A lone tryptophan, in a loop near the C terminus, marked one end of the binding site on the target, a PAS domain-containing protein from Eubacteriales. Much of the remaining site consisted of β-strands bearing small or aliphatic side chains. All structures were computed, and every change in binding reflects how a prediction model rated the interface, not a measurement.

Target sequence: MVNARGCITALNRAAELILGGAATALTGRPIQEVAPGSGLPEVLETGQLQTSRRVVINGKHLVSNLSPVTHDGRVVGAVAVRPVPWL

Starting binder sequence: MSQFKFDLEQFKGGDKKLVKLALEKLRRQFREQVKQAGRELTPEEEERLFQQQLESDFIAVSID

Modelled complex:
Amino acid sequence: MVNARGCITALNRAAELILGGAATALTGRPIQEVAPGSGLPEVLETGQLQTSRRVVINGKHLVSNLSPVTHDGRVVGAVAVRPVPWL
Amino acid sequence: MSQFKFDLEQFKGGDKKLVKLALEKLRRQFREQVKQAGRELTPEEEERLFQQQLESDFIAVSID
């Protein structure tokens, strides 16, 4: 069975700390290998926004907003960011 | 434009097209969240808070 797969294409310095690696080492790797349970492959498959999803990455418990990225009506990727806490 | 100082060069990785699309999506979603929270922000406050979100954890993946 072939599931939609997402390969890491961009991350900031804070994400390097959470993932435990440098961007040069992580870019191009499947997110399922680097951060199992991140939820990003599910967003790629469904195209559905997931807000305030609890994930565990590298032993860290986080809450993330997971958003599909679309181009011309197609899902081409997904992005995870922290929720804005004051909202 | 010319005020996108906090832009693609801050993100490590090679797919700048995907990052641009992700930033556009995130900004729309941020504005919707502010609206749903009932907050009225000046454009300056909105930009500052959005940039603060981008400085938190950011991970983008692409379909290959």

The 64-residue minibinder met the target with two helices and a short strand, residues 58–62, whose backbone paired with target segments on both sides. Each mutant was made from the best design so far, called the parent, and compared with it.

## Mutant 1: L18H/F58Q/I63Q

L18H/F58Q/I63Q was predicted to bind far worse than the starting design. In the parent, binder Leu18 in the first helix lay against target Thr9, Val69 and Val76, binder Phe58 against target Asn12, Val79 and Val81, and binder Ile63 against target Leu44, Val75 and Val76. The mutant could not be placed reliably. Making all three side chains more polar probably cost hydrophobic packing, although their effects were not separated.

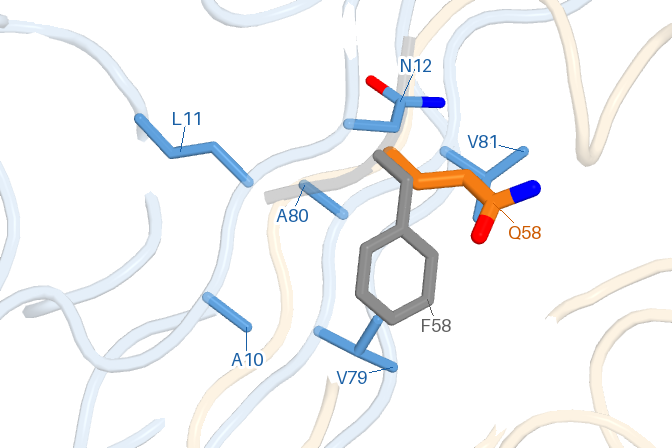
F58Q near target Asn12, Val79 and Val81, with the old side chain gray, the new one orange and target residues blue. Dashes in these pictures mark polar contacts in a single prediction; some don't hold up in repeat predictions, and the text doesn't count them.

## Mutant 2: Q29K/L49V/F58W

Q29K/L49V/F58W ranked worse. Binder residue 29, in the first helix, exchanged a hydrogen bond to target Ser67 for contact with target Leu49. The binder's own Val49, in the second helix, kept target Trp86 and added Val84. Binder Trp58 lost the backbone pairing with target Asn12 and the packing against Val79, suggesting that the larger ring fitted the strand poorly.

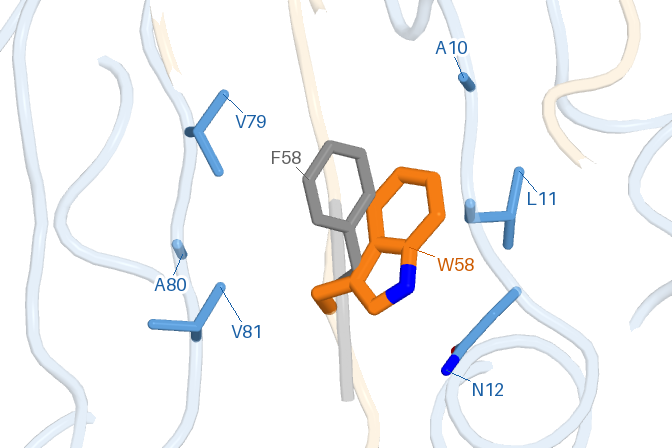
F58W beside target Ala10, Leu11, Asn12, Val79 and Val81.

## Mutant 3: G13A/L26N/Q29Y

The first-helix combination G13A/L26N/Q29Y was predicted to impair binding severely, and it gave no dependable complex. Binder Gly13 had only grazed the target, whereas Leu26 had covered target Val79 and Val81, and binder Gln29 had hydrogen-bonded to target Ser67. A polar asparagine facing the valines was a plausible cause, but the bulky tyrosine or the loss of glycine flexibility may have contributed.

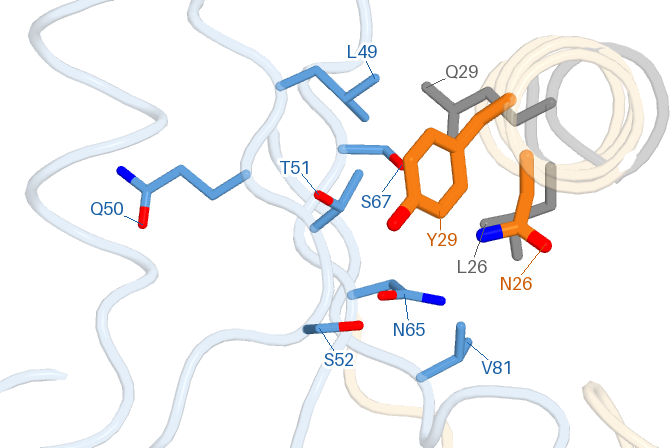
Q29Y and L26N with target Leu49, Thr51, Ser67 and Val81.

## Mutant 4: F11T/S56D/F58L/S62Y

With F11T/S56D/F58L/S62Y, the design ranked far worse. Binder Phe11, Ser56 and Phe58 had all contacted target Asn12, while binder Ser62 had paired with target Cys7 and rested against Thr9. Tyrosine may have crowded the paired strands, but the bound arrangement was too uncertain to show which mutation mattered.

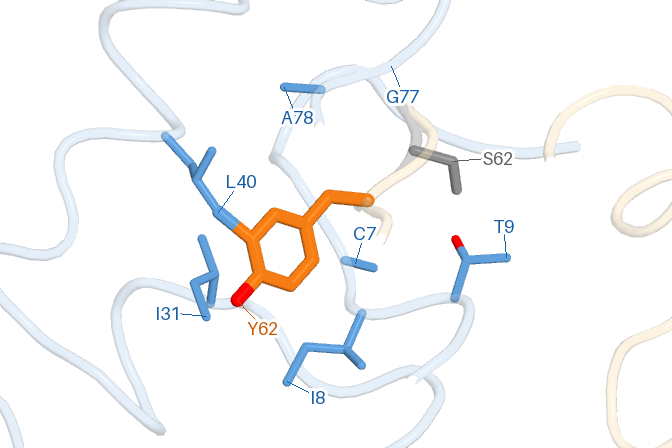
S62Y among target Cys7, Ile8, Thr9 and Gly77.

## Mutant 5: K12N/D15E/L41V

K12N/D15E/L41V was expected to hurt binding. The binder's loop residue Lys12 had formed a salt bridge with target Glu16 and a backbone hydrogen bond with Leu11, and asparagine kept neither. Shortening binder Leu41 to valine removed its contact with target Trp86, while binder Glu15 still met target Thr9. The lost loop contacts were the likeliest explanation.

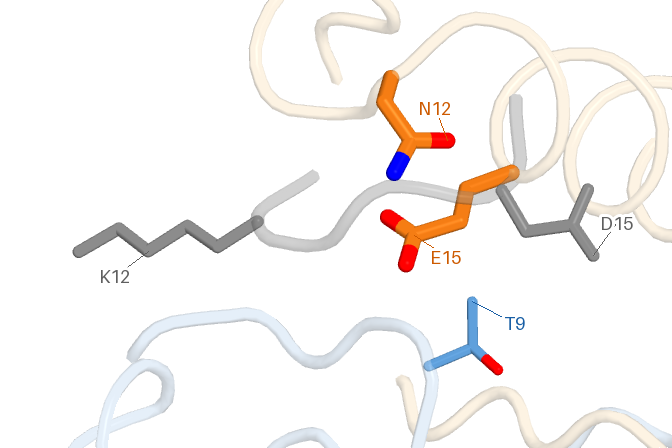
K12N and D15E near target Thr9, with the old binder laid onto the new pose.

## Mutant 6: I59S

On its own, I59S was predicted to weaken binding greatly. Binder Ile59 had projected from the strand toward target Ala15, Leu19 and Leu40, while its backbone paired with target Ala80. No reliable pose emerged with serine. In this parent, the strand apparently depended on the nonpolar bulk or strand-forming tendency of isoleucine.

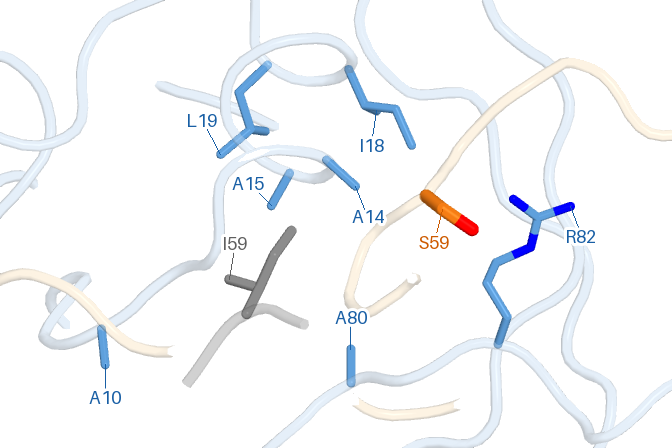
I59S near target Ala15, Leu19 and Ala80, with the mutant laid onto the parent's pose.

## Mutant 7: K17E

K17E left predicted binding essentially unchanged and was not kept. Neither lysine nor glutamate at this first-helix position made lasting contact with the target, which probably explained why reversing the charge mattered so little.

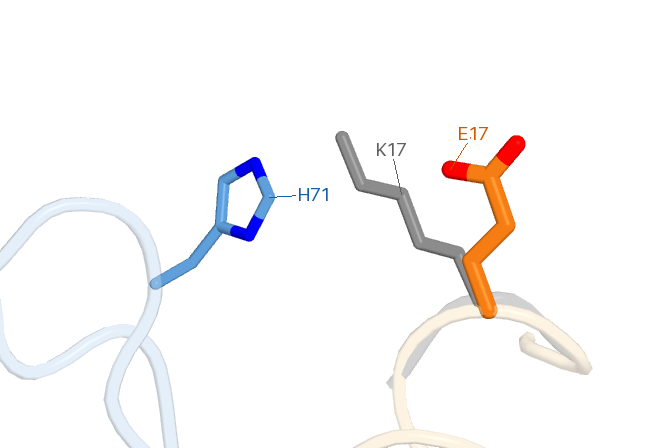
K17E shown with target His71.

## Mutant 8: I63K

I63K was predicted to improve binding and became the new parent. Just beyond the binder's strand, lysine preserved the backbone pairing with target Val76 and the packing on Val75 and Val76, although contact with Leu44 lapsed. Its aliphatic stem may have stood in for isoleucine while its charged tip remained solvated. Binder Ser56 gained a hydrogen bond to the backbone of target Arg82, and binder Ser62 lost its packing on target Thr9. These shifts did not clearly explain the gain.

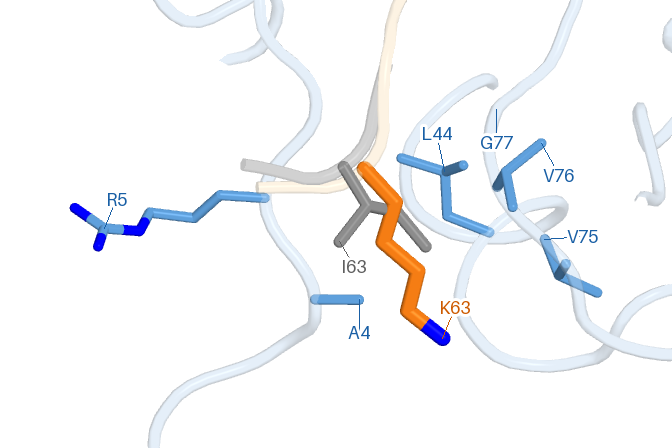
I63K beside target Leu44, Val75 and Val76.

## Mutant 9: L18F/K25Q/Q29N

L18F/K25Q/Q29N ranked better, and all three first-helix mutations were carried forward. Binder Phe18 retained target Thr9, Val69 and Val76 and also reached Gly77, where the absence of a side chain may have left room for a ring. Binder residue 25 moved its hydrogen bond from the backbone of target Pro68 to Thr70, and binder Asn29 kept the bond to target Ser67. Binder Ser62 also gained hydrogen bonds to target Thr9. No single mutation could be credited.

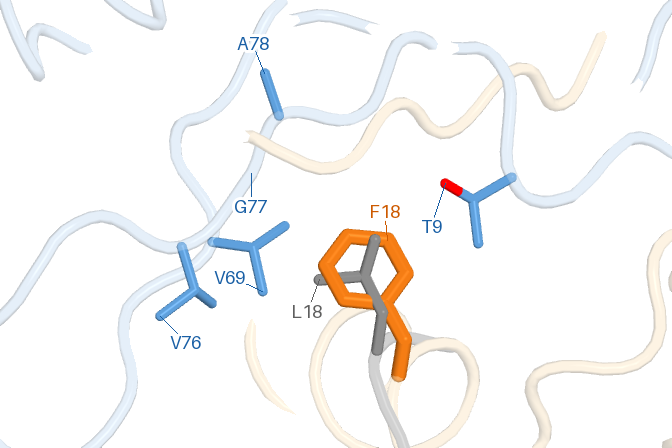
L18F against target Thr9, Val69, Val76 and Gly77.

## Mutant 10: N29D/D57G/I59S/D64Q

N29D/D57G/I59S/D64Q was predicted to bind better and replaced the parent. Binder Asp29 kept the hydrogen bond to target Ser67 and added contact with target Leu49, while binder residue 64 remained peripheral. Binder Gly57 gave up a salt bridge to target Arg82 and packing on Ile18, and binder Ser59 retained only its backbone pairing with target Ala80.

The contacts did not account for this result, since I59S alone had ranked far worse in an earlier parent. A flexible glycine just before the strand may have helped accommodate serine, but that pair was never tested separately.

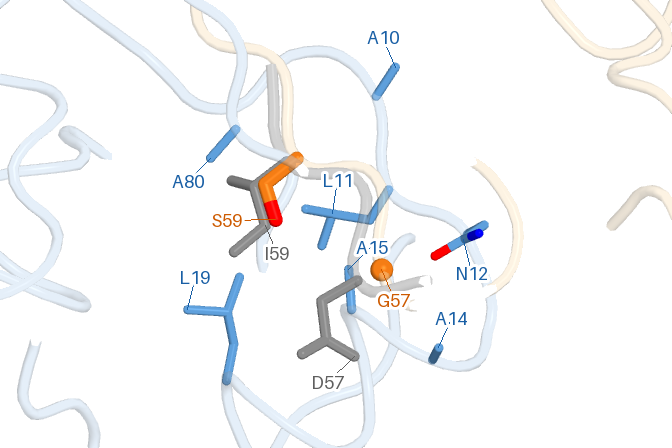
I59S and D57G near target Asn12, Ala15, Leu19 and Ala80.

## Mutant 11: R28V/F58L/S62N

Predicted binding declined with R28V/F58L/S62N. Binder Arg28 had hardly reached the target. In the strand, Leu58 preserved the backbone hydrogen bonds but traded packing on target Ala10 and Asn12 for Val81, and binder Asn62 lost the hydrogen bonds to target Thr9. Either change could have contributed, as could a new approach of binder Lys12 to the similarly charged target Arg13.

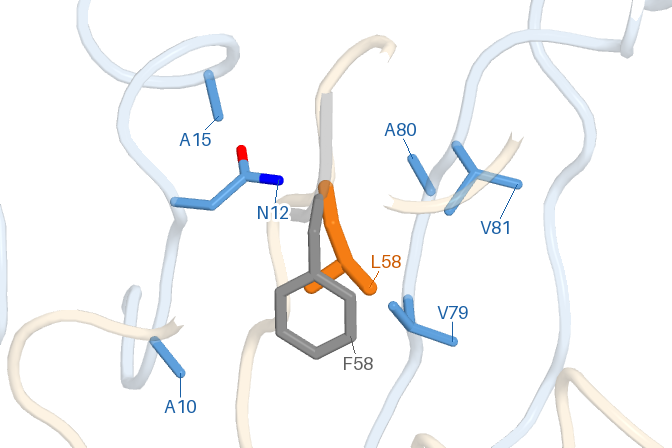
F58L with target Ala10, Asn12, Val79 and Val81.

## Mutant 12: M1Q/D29S/L54M

M1Q/D29S/L54M ranked worse than the parent. Binder residue 1 stayed clear of the interface, Ser29 maintained the contacts with target Leu49 and Ser67, and binder Met54 kept a backbone hydrogen bond to target Asn12. Binder Gln25 lost contact with target Pro68, but other contacts were gained, so the structure offered no clear cause.

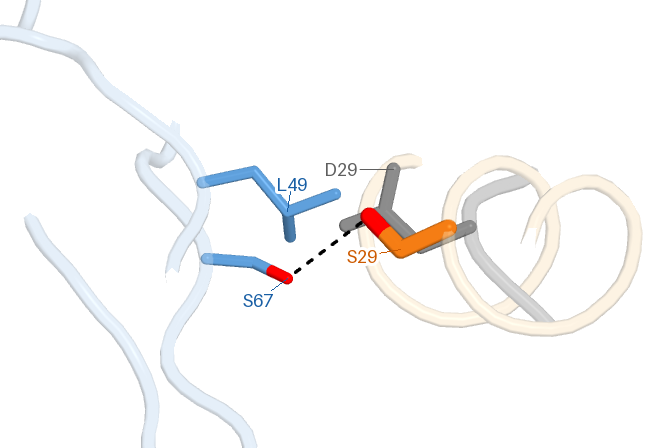
D29S beside target Leu49 and Ser67.

## Mutant 13: S62A

S62A ranked about level with the parent, which was retained. Alanine removed the side-chain hydrogen bond to target Thr9 but preserved the backbone bonds to target Cys7 and Thr9. This strand position therefore appeared to work mainly through its backbone.

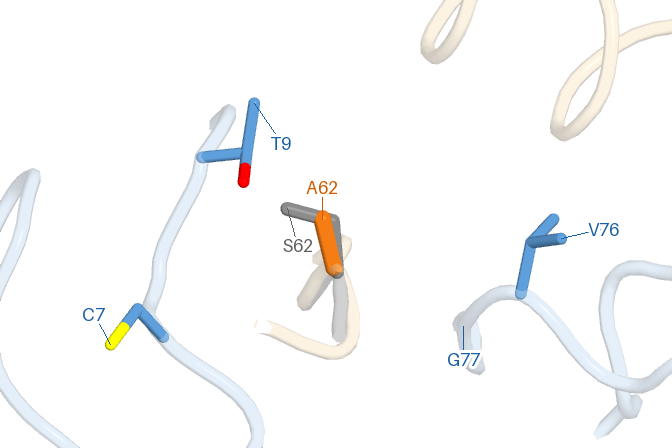
S62A near target Cys7 and Thr9.

## Mutant 14: Q53R

The second-helix mutation Q53R was predicted to impair binding. Arginine lay against target Val81 and Val84 just as glutamine had, so the contacts left the result unexplained. A positive charge beside these nonpolar residues and near target Arg82 may have been unfavorable.

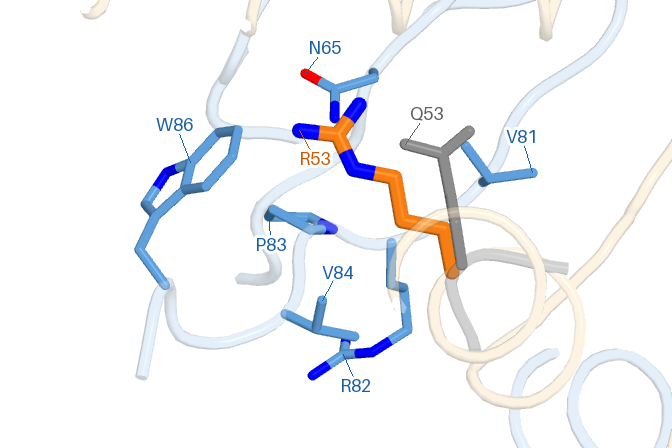
Q53R with target Val81, Arg82 and Val84.

## Mutant 15: L26I

L26I was expected neither to help nor to hurt and was not adopted. Isoleucine covered target Val79 and Val81 as leucine had, suggesting that either aliphatic shape suited this patch. Binder Phe30 and Val34 lost contact with target Trp86, while binder Gln53 gained a hydrogen bond to the backbone of target Arg82.

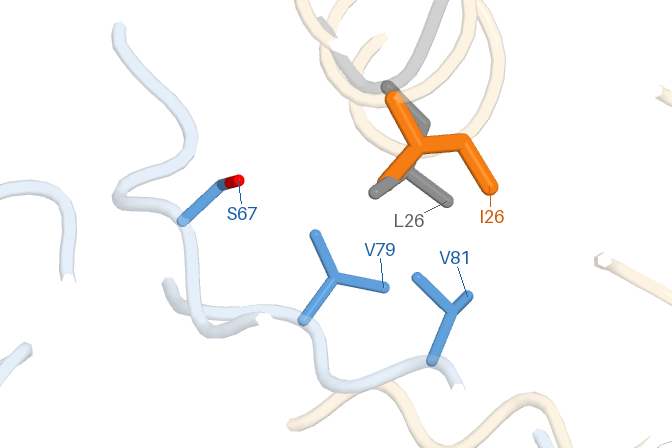
L26I facing target Ser67, Val79 and Val81.

## Mutant 16: F58S

The F58S mutant was predicted to bind worse. Serine maintained the backbone hydrogen bonds with target Asn12 but lost the ring's packing against target Ala10, Asn12 and Val79. Because the mutation came alone, it suggested that the phenyl ring contributed beyond the strand pairing.

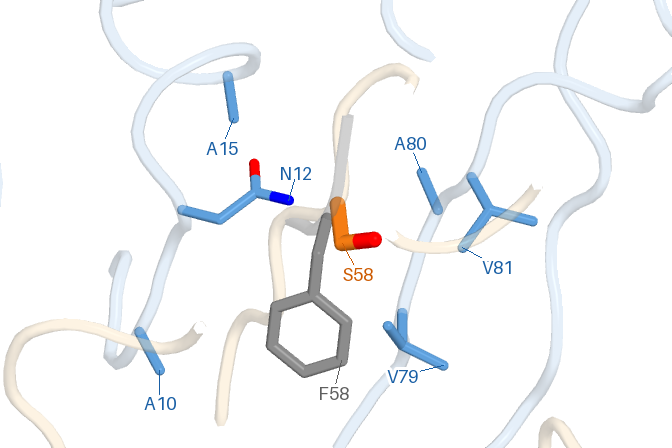
F58S beside target Ala10, Asn12 and Val79.

## Mutant 17: F11N/L21P/Q25M

F11N/L21P/Q25M ranked far worse. Binder Asn11 lost the packing on target Ala10, binder Pro21 lost target His71, and binder Met25 lay on target Val69 instead of Pro68. Proline lacks the amide hydrogen needed within a helix and may have distorted this one. Consistent with that, binder Phe30 and Val34 further along it left target Trp86, although proline's effect was not isolated.

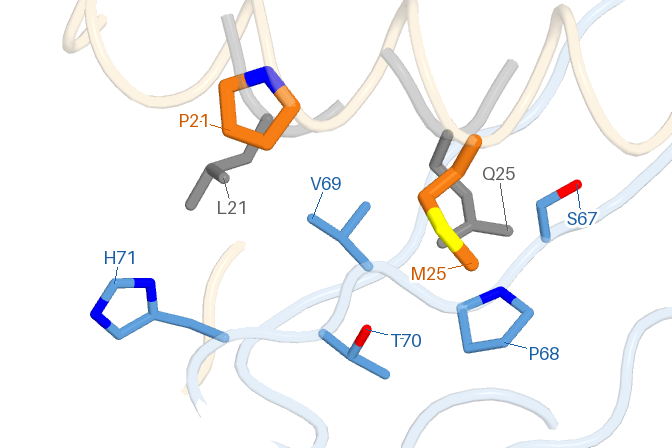
Q25M and L21P along target Pro68, Val69, Thr70 and His71.

## The best design and what the predictions favored

Mutant 10 was the best design overall and ranked far better than the start, with a confidently predicted interface. It carried L18F/K25Q/Q29D/D57G/I59S/I63K/D64Q.

Final binder sequence: MSQFKFDLEQFKGGDKKFVKLALEQLRRDFREQVKQAGRELTPEEEERLFQQQLESGFSAVSKQ

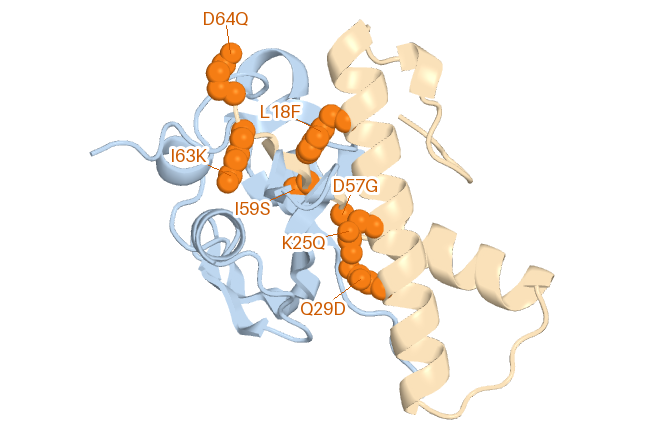
The final complex, with the target pale blue, the binder pale orange and side chains that differ from the start as orange spheres.

The predictions favored a binder whose residues 58–63 paired through their backbone with target Cys7 to Asn12 on one side and Val76 to Ala80 on the other. Phenylalanine was preferred at binder position 58, where every mutant carrying a replacement ranked lower. Binder Val61, never varied, occupied a hydrophobic pocket that included target Ile8, Ile31, Leu40 and Leu44. A small serine or alanine suited binder position 62, and lysine outranked isoleucine at 63.

On the binder's helices, the favored designs had a large hydrophobic residue at 18 over target Val69 and Val76, and leucine or isoleucine at 26 over target Val79 and Val81. They placed asparagine or aspartate at 29 beside target Ser67, and glutamine in preference to arginine at 53.

The predictions argued against polar residues at binder positions 18 and 26, bulk at 62 and proline within the first helix, although each was tested only alongside other mutations. Serine at 59 depended on context: it was strongly disfavored in the starting design yet present in the best, so the predictions gave no support for removing that isoleucine without the accompanying changes.